# Editing a minibinder against a Geodermatophilaceae PRC-barrel domain-containing protein

Target, a PRC-barrel domain-containing protein from Geodermatophilaceae: MTADFWNFRDFRPVSAGDIDLSGFEVMGRDGSIGVVDKATNKVSASYLVVDTGDWRPHHQVILPAFTVERMDSEGRVVFVDRTRKEIEDAPDVTRAEMRAARFKDRLSGYYHGLYDTGL

Starting minibinder: SKLKKVLRLARWMKRNPKANKKKLKKAVIAAFKYAYKEEKEEEEGGELSEKSKKLFERLFRLLYRIYSHANNSKKVLKLADKLEKVLEELIAEQ

In silico complex, binder last:
């Protein structure tokens, strides 16, 4: 079974997994989400860890790789096709869960609801 | 102010909807960064009203759409015109 949200989309000619996304700005549909801390590019386990700055001080969010609609490597920006509120409403992931990479099921359930209504 | 910089960029896009798509995309990214810095400063100052929040959301949606449609000069013109009007409203809220 293919993981629904944990692979990057096709960004021809560039693969997101071939670029160090650390430091890229993350732009949602209605505002800045934050700055990429790190990106993981593994089959069915690809995602961004994003520092949210002031709206969630000292917090990071996990963005499944599929949320990235587009990237501009020259401008050092990734564009996510979700709103700031949709990302804020996602289930929180603790630091322990981040270190253990135990968050996919909860986040998949959440994002499934968002993308199914948008199709 | 940073909103005046974004307004100058919006007006440039309106006057140059057939500009090279690399130039349009660069302008959109600059506008996004200036608008984000302004929103952050207003939020930190406790001055970001509910009306201004909604105007900033619409501003960012318009910028995202201009970036997505940079190859379509008719859409760029329409979107840049809307962007200018949103920016004029935001500046009036200050």
């Amino acid at each position: 079974m293919t993981a629904d949200f944990w692979n990057f989309r096709d960004f021809r000619p560039v693969s997101a997994g071939d670029i160090d996304l650390s430091g890229f700005e993350v732009m949602g549909r209605d505002g800045s989400i934050g700055v990429v801390d790190k990106a993981t590019n593994k089959v069915s386990a690809s995602y961004l860890v994003v520092d949210t700055g002031d709206w969630r001080p000292h917090h990071q969010v996990i963005l499944p790789a599929f949320t990235v609609e587009r990237m501009d490597s020259e401008g050092r920006v990734v564009f996510v096709d979700r709103t700031r509120k949709e990302i804020e409403d996602a289930p929180d992931v603790t630091r322990a869960e981040m270190r253990a990479a135990r968050f996919k099921d909860r986040l998949s359930g959440y994002y499934h609801g968002l993308y199914d209504t948008g199709l | 102010s940073k909103l005046k910089k974004v307004l100058r960029l919006a007006r440039w896009m309106k006057r140059n909807p057939k500009a090279n798509k690399k130039k349009l995309k660069k302008a959109v990214i600059a506008a996004f960064k200036y608008a984000y810095k302004e929103e952050k400063e207003e939020e930190e100052g406790g001055e970001l009203s509910e009306k201004s929040k909604k105007l900033f959301e619409r501003l960012f949606r318009l910028l995202y759409r201009i970036y997505s449609h940079a190859n379509n000069s008719k859409k760029v013109l329409k979107l840049a015109d809307k962007l200018e009007k949103v920016l004029e409203e935001l500046i009036a809220e200050q």

All structures and binding outcomes here are computational predictions, and none has been measured.

## Candidate 1: Y67H

The predicted effect of Y67H on binding is strongly favorable. On binder helix 3, Y67 lies against target R70, D72 and F79 and hydrogen-bonds to D72. Histidine keeps that bond, still packs against R70 and F79, and adds a hydrogen bond to R70. Its compact ring can both donate and accept, which probably suits neighboring acidic and basic side chains.

Elsewhere, binder I29 gains contact with target G75, and binder Y64 bonds to the backbone of target D81. This candidate becomes the current lead.

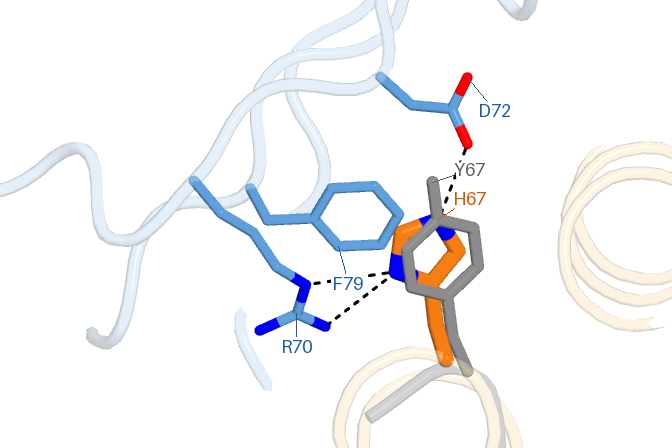
Y67H beside target R70, D72 and F79, with the old side chain in gray, the new one in orange and target residues in blue. Here and below, any dashes link polar atoms that lie close in one sampled model; the text follows the consensus of the predictions, so the two can differ.

## Candidate 2: K22R

Following K22R, the modelled complex is about as stable as that of the current lead. Lysine and arginine at this helix 2 position both form a salt bridge with target E74, so the edit appears to exchange equivalent interactions. K22 stays.

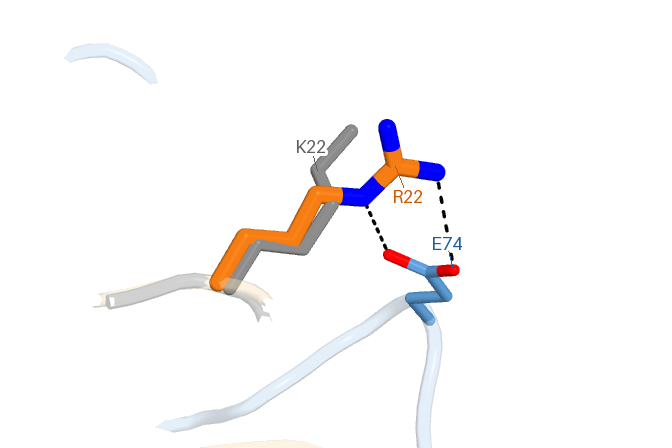
K22R with target E74.

## Candidate 3: F32L

After F32L, the binder is expected to gain affinity over the current lead. On helix 2, F32 rests against target M27 and S32. Leucine keeps M27 and trades S32 for F79, so a smaller side chain may fit better between these hydrophobic target residues. Binder F60 also reaches target M27, while binder H67 stops packing against target R70. The current lead now carries Y67H and F32L.

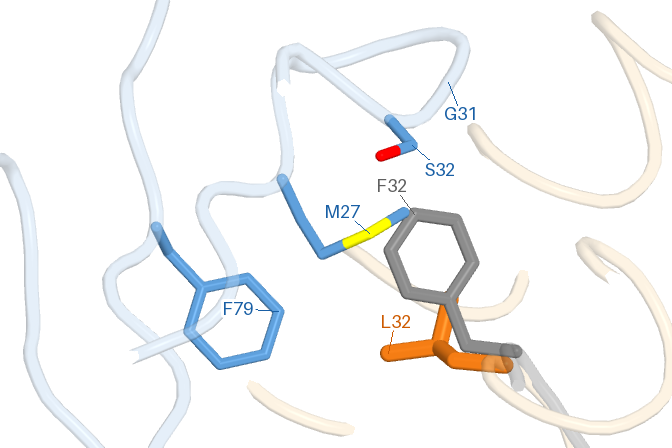
F32L among target M27, G31, S32 and F79.

## Candidate 4: E43R

As far as binding the target goes, E43R is predicted to be neutral. E43, on helix 2, has no lasting contact with the target. Arginine brings a positive charge near target R84, which could be repulsive, but no clear penalty emerges. The edit is not kept.

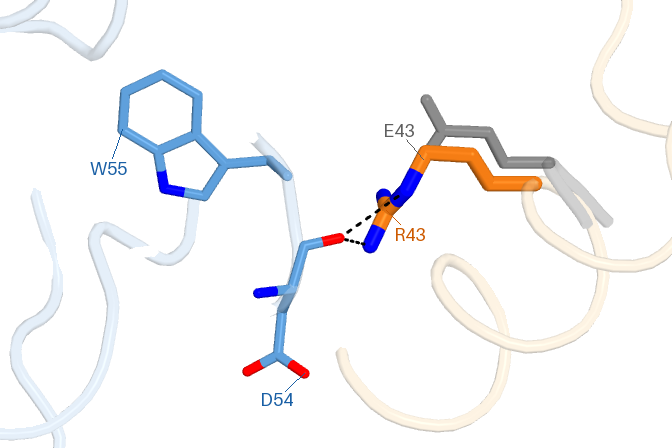
E43R with target D54 and W55.

## Candidate 5: K22R

Swap in K22R, now alongside L32, and the binder is predicted to bind much like the current lead. In this background K22 only grazes target E74, whereas arginine forms a salt bridge with it. An ion pair to a loop residue may be worth little if water competes for both charges. The current lead is unchanged.

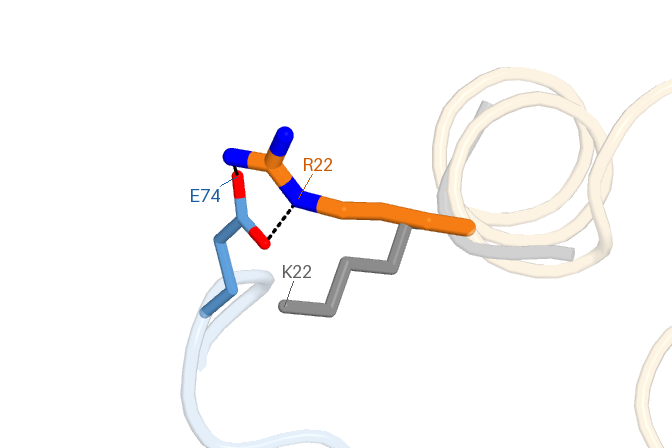
K22R near target E74.

## Candidate 6: K2Y, K22R and E43R

In the presence of K2Y, K22R and E43R, predicted binding appears diminished. Position 2, on helix 1, makes no steady target contact as lysine or tyrosine. R22 again pairs with target E74, R43 just brushes target D54, and binder F60 loses contact with target M27.

Each arginine edit is neutral alone, so K2Y or the combination could be responsible, but the contacts do not settle which. None of the edits is kept.

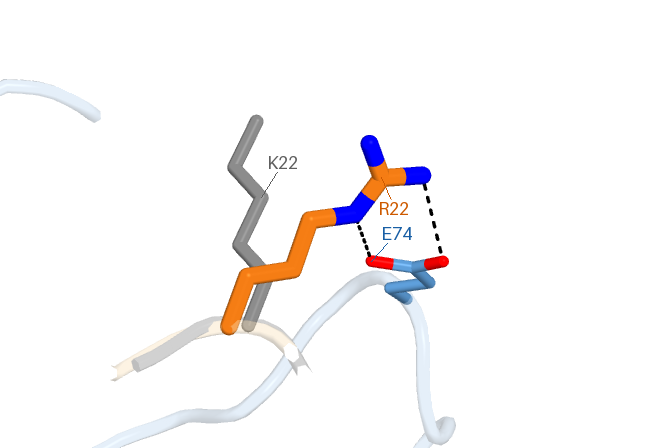
K22R, one of this candidate's edits, with target E74.

## Candidate 7: K78R

The computed effect of K78R on binding is neutral. Neither side chain at this helix 4 position engages the target, and the charge is conserved, so little change is unsurprising. K78 stays.

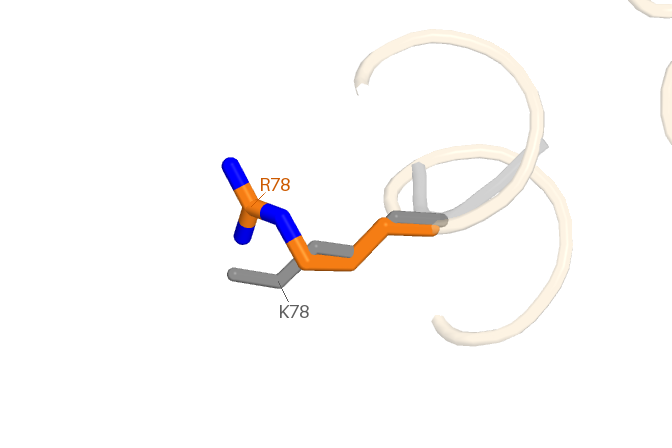
K78R, with no target residue close enough to be drawn.

## Candidate 8: E57M

Following E57M, the complex is predicted to be less stable. On helix 3, E57 packs against target D30 despite their shared negative charge. Methionine keeps the contact and removes the apparent repulsion. Binder R61 gains a backbone-to-backbone hydrogen bond with target R29, while binder F60 loses target M27.

These contacts do not readily explain the loss, though a nonpolar side chain may be a poor neighbor for a carboxylate that needs solvation. E57 is retained.

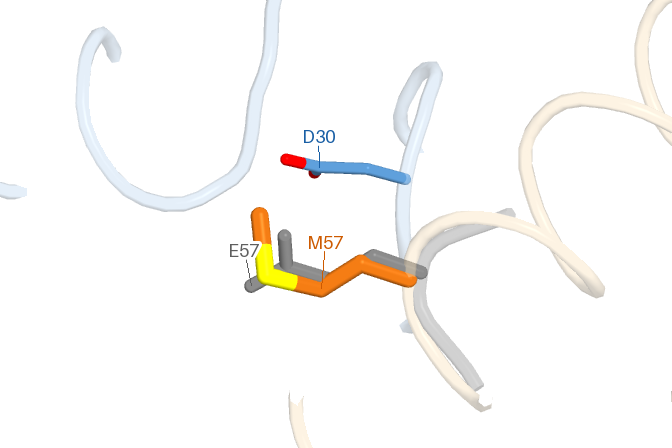
E57M beside target D30.

## Candidate 9: A35I, Y36A and S68K

After A35I, Y36A and S68K, the model shows a gain in affinity over the current lead. On helix 2, position 35 has no steady target contact before or after. Y36 packs against target S32, whereas alanine only skims target M27 and S32. On helix 3, S68 has marginal contact with target E69 and R70, while the longer lysine lies along both and forms a salt bridge with E69.

Binder K33 also gains a salt bridge with target E25, and binder R61 a backbone hydrogen bond with target R29, although binder F60 loses target M27. The added charge pairing is a plausible source of the gain, but no single edit can be credited. All three enter the current lead.

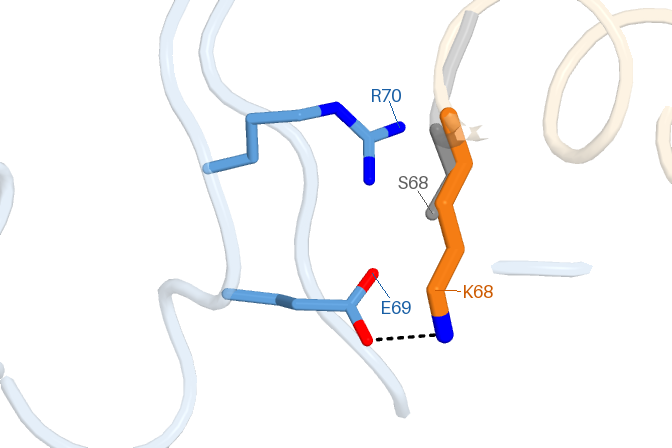
S68K, one of this candidate's edits, with target E69 and R70.

## Candidate 10: L32V

For binding the target, L32V is predicted to be neutral. Binder L32 touches target M27 and F79, while the shorter valine keeps only M27. Binder Y64 picks up contact with target D81. With leucine favored over phenylalanine and valine about level with leucine, modest aliphatic bulk seems to matter more here than reaching F79. L32 stays.

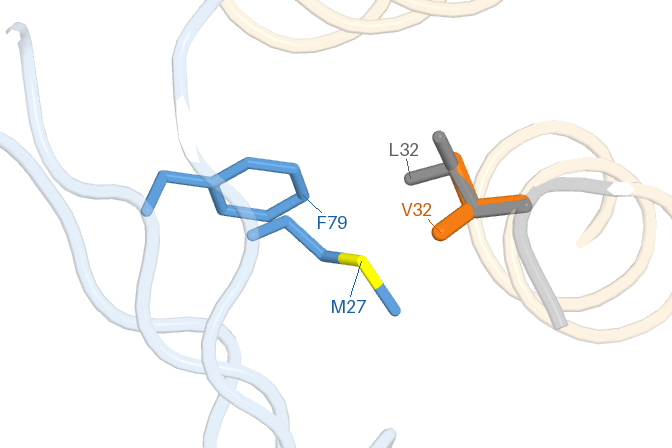
L32V with target M27 and F79.

## Candidate 11: K33N

Swap in K33N and the design ends up a far weaker binder in the prediction. From helix 2, K33 packs against target E25, forms a salt bridge with it, and hydrogen-bonds to the backbone of target G75. Asparagine is shorter and uncharged, so it probably cannot do the same work. The variant has no reliably placed complex, leaving its contacts unknown. K33 is retained.

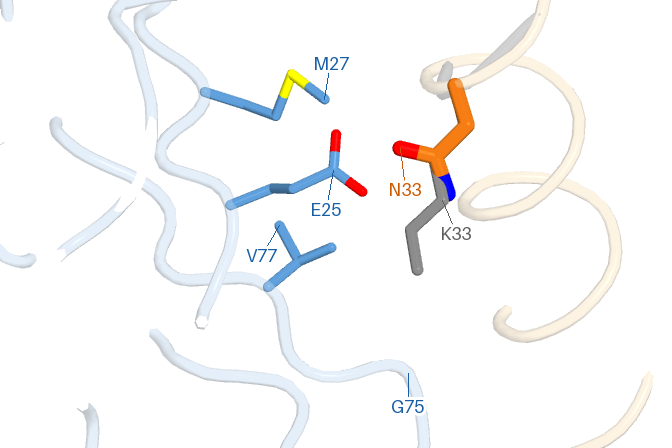
K33N laid onto the earlier design's pose, with target E25, M27, G75 and V77.

## Candidate 12: K68R

With K68R present, modelled binding appears diminished. Binder K68 packs against target E69 and R70 and pairs with the charge of E69. Arginine keeps the salt bridge and the R70 contact, but no longer packs on E69 and puts its own charge close to R70. The broad guanidinium group may be harder to place near the acid while avoiding the adjacent base. K68 stays.

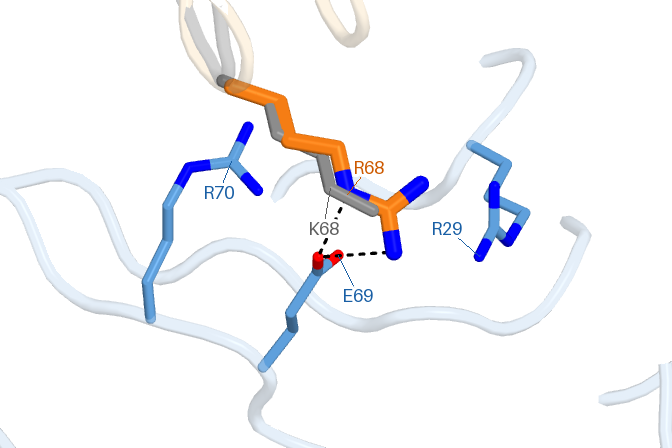
K68R among target R29, E69 and R70.

## Candidate 13: H67Q

The predicted effect of H67Q on binding is strongly detrimental. In the current lead, H67 hydrogen-bonds to target R70 and D72 and packs against D72 and F79. With glutamine, no dependable binding pose emerges. Glutamine can also donate and accept hydrogen bonds, so polarity alone seems insufficient. Since tyrosine also fares worse than histidine, the site likely favors a small, rigid polar ring. H67 is retained.

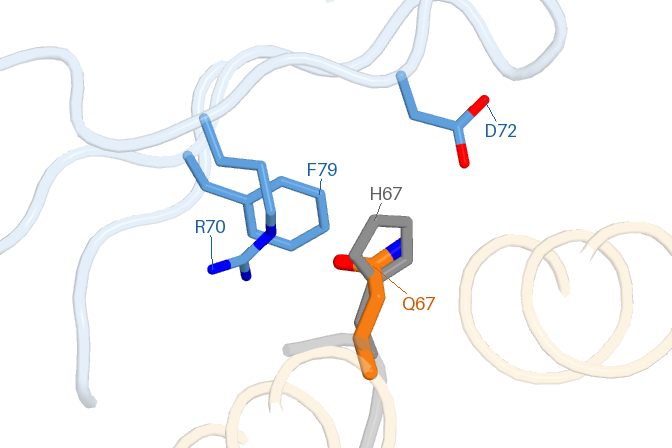
H67Q laid onto the earlier design's pose, with target R70, D72 and F79.

## Candidate 14: K25R

Following K25R, the computed complex is about equally stable. Binder K25, on helix 2, makes only glancing contact with target D72. Arginine sits near the like charge of target R70, and binder H67 regains its packing against R70. These changes may offset each other or simply be minor. The edit is not kept.

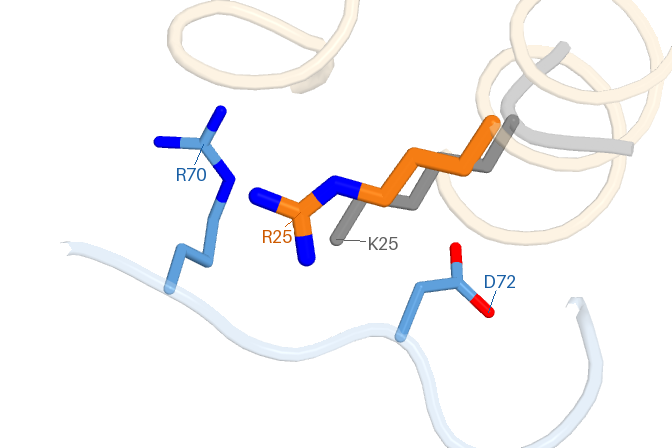
K25R with target R70 and D72.

## Candidate 15: I29Y, F60T and Y64D

After I29Y, F60T and Y64D, the binder shows a large predicted loss in affinity. On helix 2, binder I29 nestles against target D72, G75, V77 and F79. On helix 3, F60 covers target D30, G31 and S32. Binder Y64 spans target G28, R29, E69, F79 and V80, hydrogen-bonding to E69 and the V80 backbone.

The variant cannot be placed on the target with confidence. Tyrosine may crowd the I29 site, threonine offers less surface than phenylalanine, and aspartate would bring negative charge toward target E69. Their separate effects are unresolved, and none is carried forward.

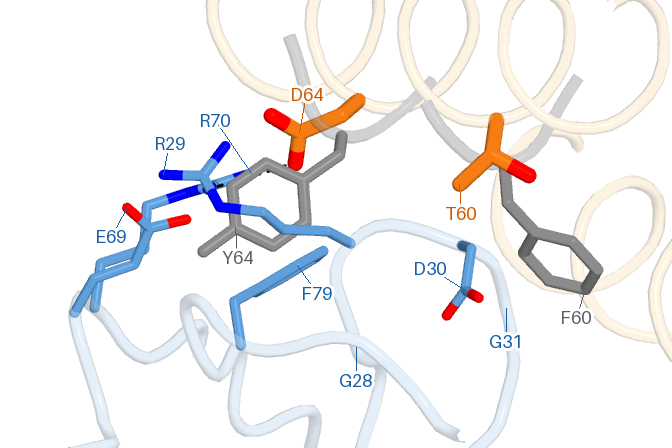
Y64D and F60T with target G28, R29, D30, G31, E69, R70 and F79.

## Candidate 16: Y64I

As far as predicted binding goes, Y64I is detrimental. Of the broad patch that binder Y64 covers, isoleucine touches only target R29 and F79, and the hydrogen bonds to target E69 and V80 disappear. Binder L32 also loses target M27, binder K33 its salt bridge with target E25, and binder R61 its backbone bond with target R29. Tyrosine's reach and hydroxyl group seem to help seat both helices. Y64 stays.

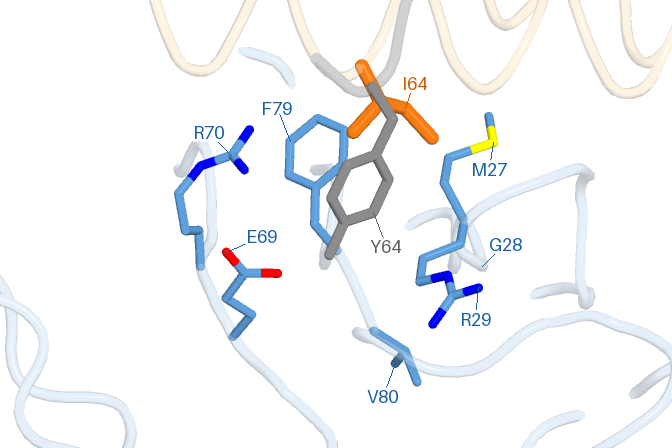
Y64I among target M27, G28, R29, E69, R70, F79 and V80.

## Candidate 17: K22N

Swap in K22N and the design is expected to bind much like the current lead. The faint contact between binder K22 and target E74 disappears with asparagine. Together with the arginine results, this suggests that position 22 contributes little. The edit is not kept.

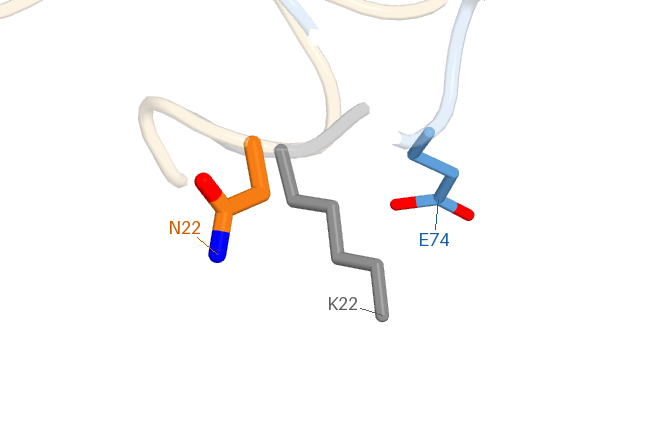
K22N near target E74.

## Candidate 18: K5R, K22R and H69Y

In the presence of K5R, K22R and H69Y, predicted binding appears unaffected. Binder positions 5, on helix 1, and 69, on helix 3, have no steady target contact before or after. R22 again bridges to target E74 without an evident benefit. The current lead is unchanged.

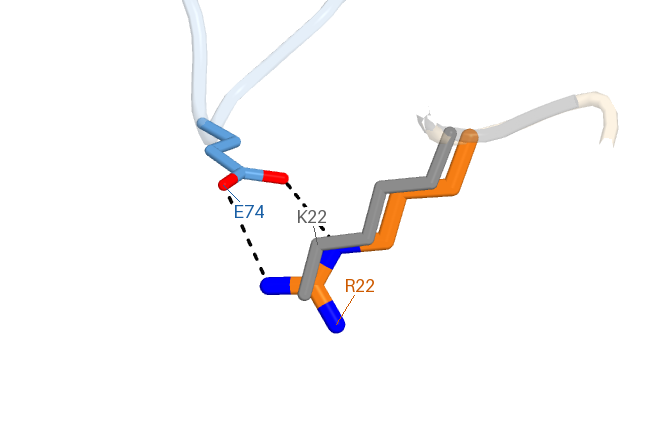
K22R, one of this candidate's edits, with target E74.

## The resulting design

The best design overall is candidate 9, which carries F32L, A35I, Y36A, Y67H and S68K. It is predicted to bind far better than the starting minibinder, with a confidently modelled interface.

Its sequence: SKLKKVLRLARWMKRNPKANKKKLKKAVIAALKYIAKEEKEEEEGGELSEKSKKLFERLFRLLYRIHKHANNSKKVLKLADKLEKVLEELIAEQ

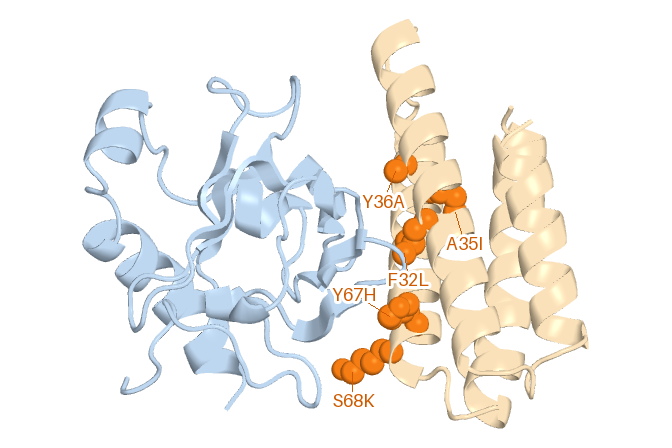
The whole final complex, with the target in pale blue, the binder in pale orange and side chains that differ from the start as orange spheres.

## What this target wants from a binder

The predictions favor binder helices 2 and 3 gathered around target F79, with polar interactions alongside. On helix 3, they favor histidine at 67 to link target R70 and D72, and tyrosine at 64 to combine broad packing with hydrogen bonds to target E69 and V80. Lysine at 68 pairs with target E69 and is preferred over arginine.

On helix 2, the predictions favor leucine or valine at 32 against target M27, and lysine at 33 to reach target E25 and G75. Binder I29 and F60 provide hydrophobic packing, though neither is tested alone. Binder E39 and R61 form salt bridges with target R84 and D30, respectively, whose value is untested.

The modelled outcomes argue against phenylalanine at 32, asparagine at 33, isoleucine at 64, tyrosine or glutamine at 67, and changing I29, F60 and Y64 together to tyrosine, threonine and aspartate. They also caution against judging by charge alone: a salt bridge from binder position 22 to target E74 brings no clear predicted gain, and replacing binder E57 with methionine lowers predicted binding even though it removes a like-charge pair.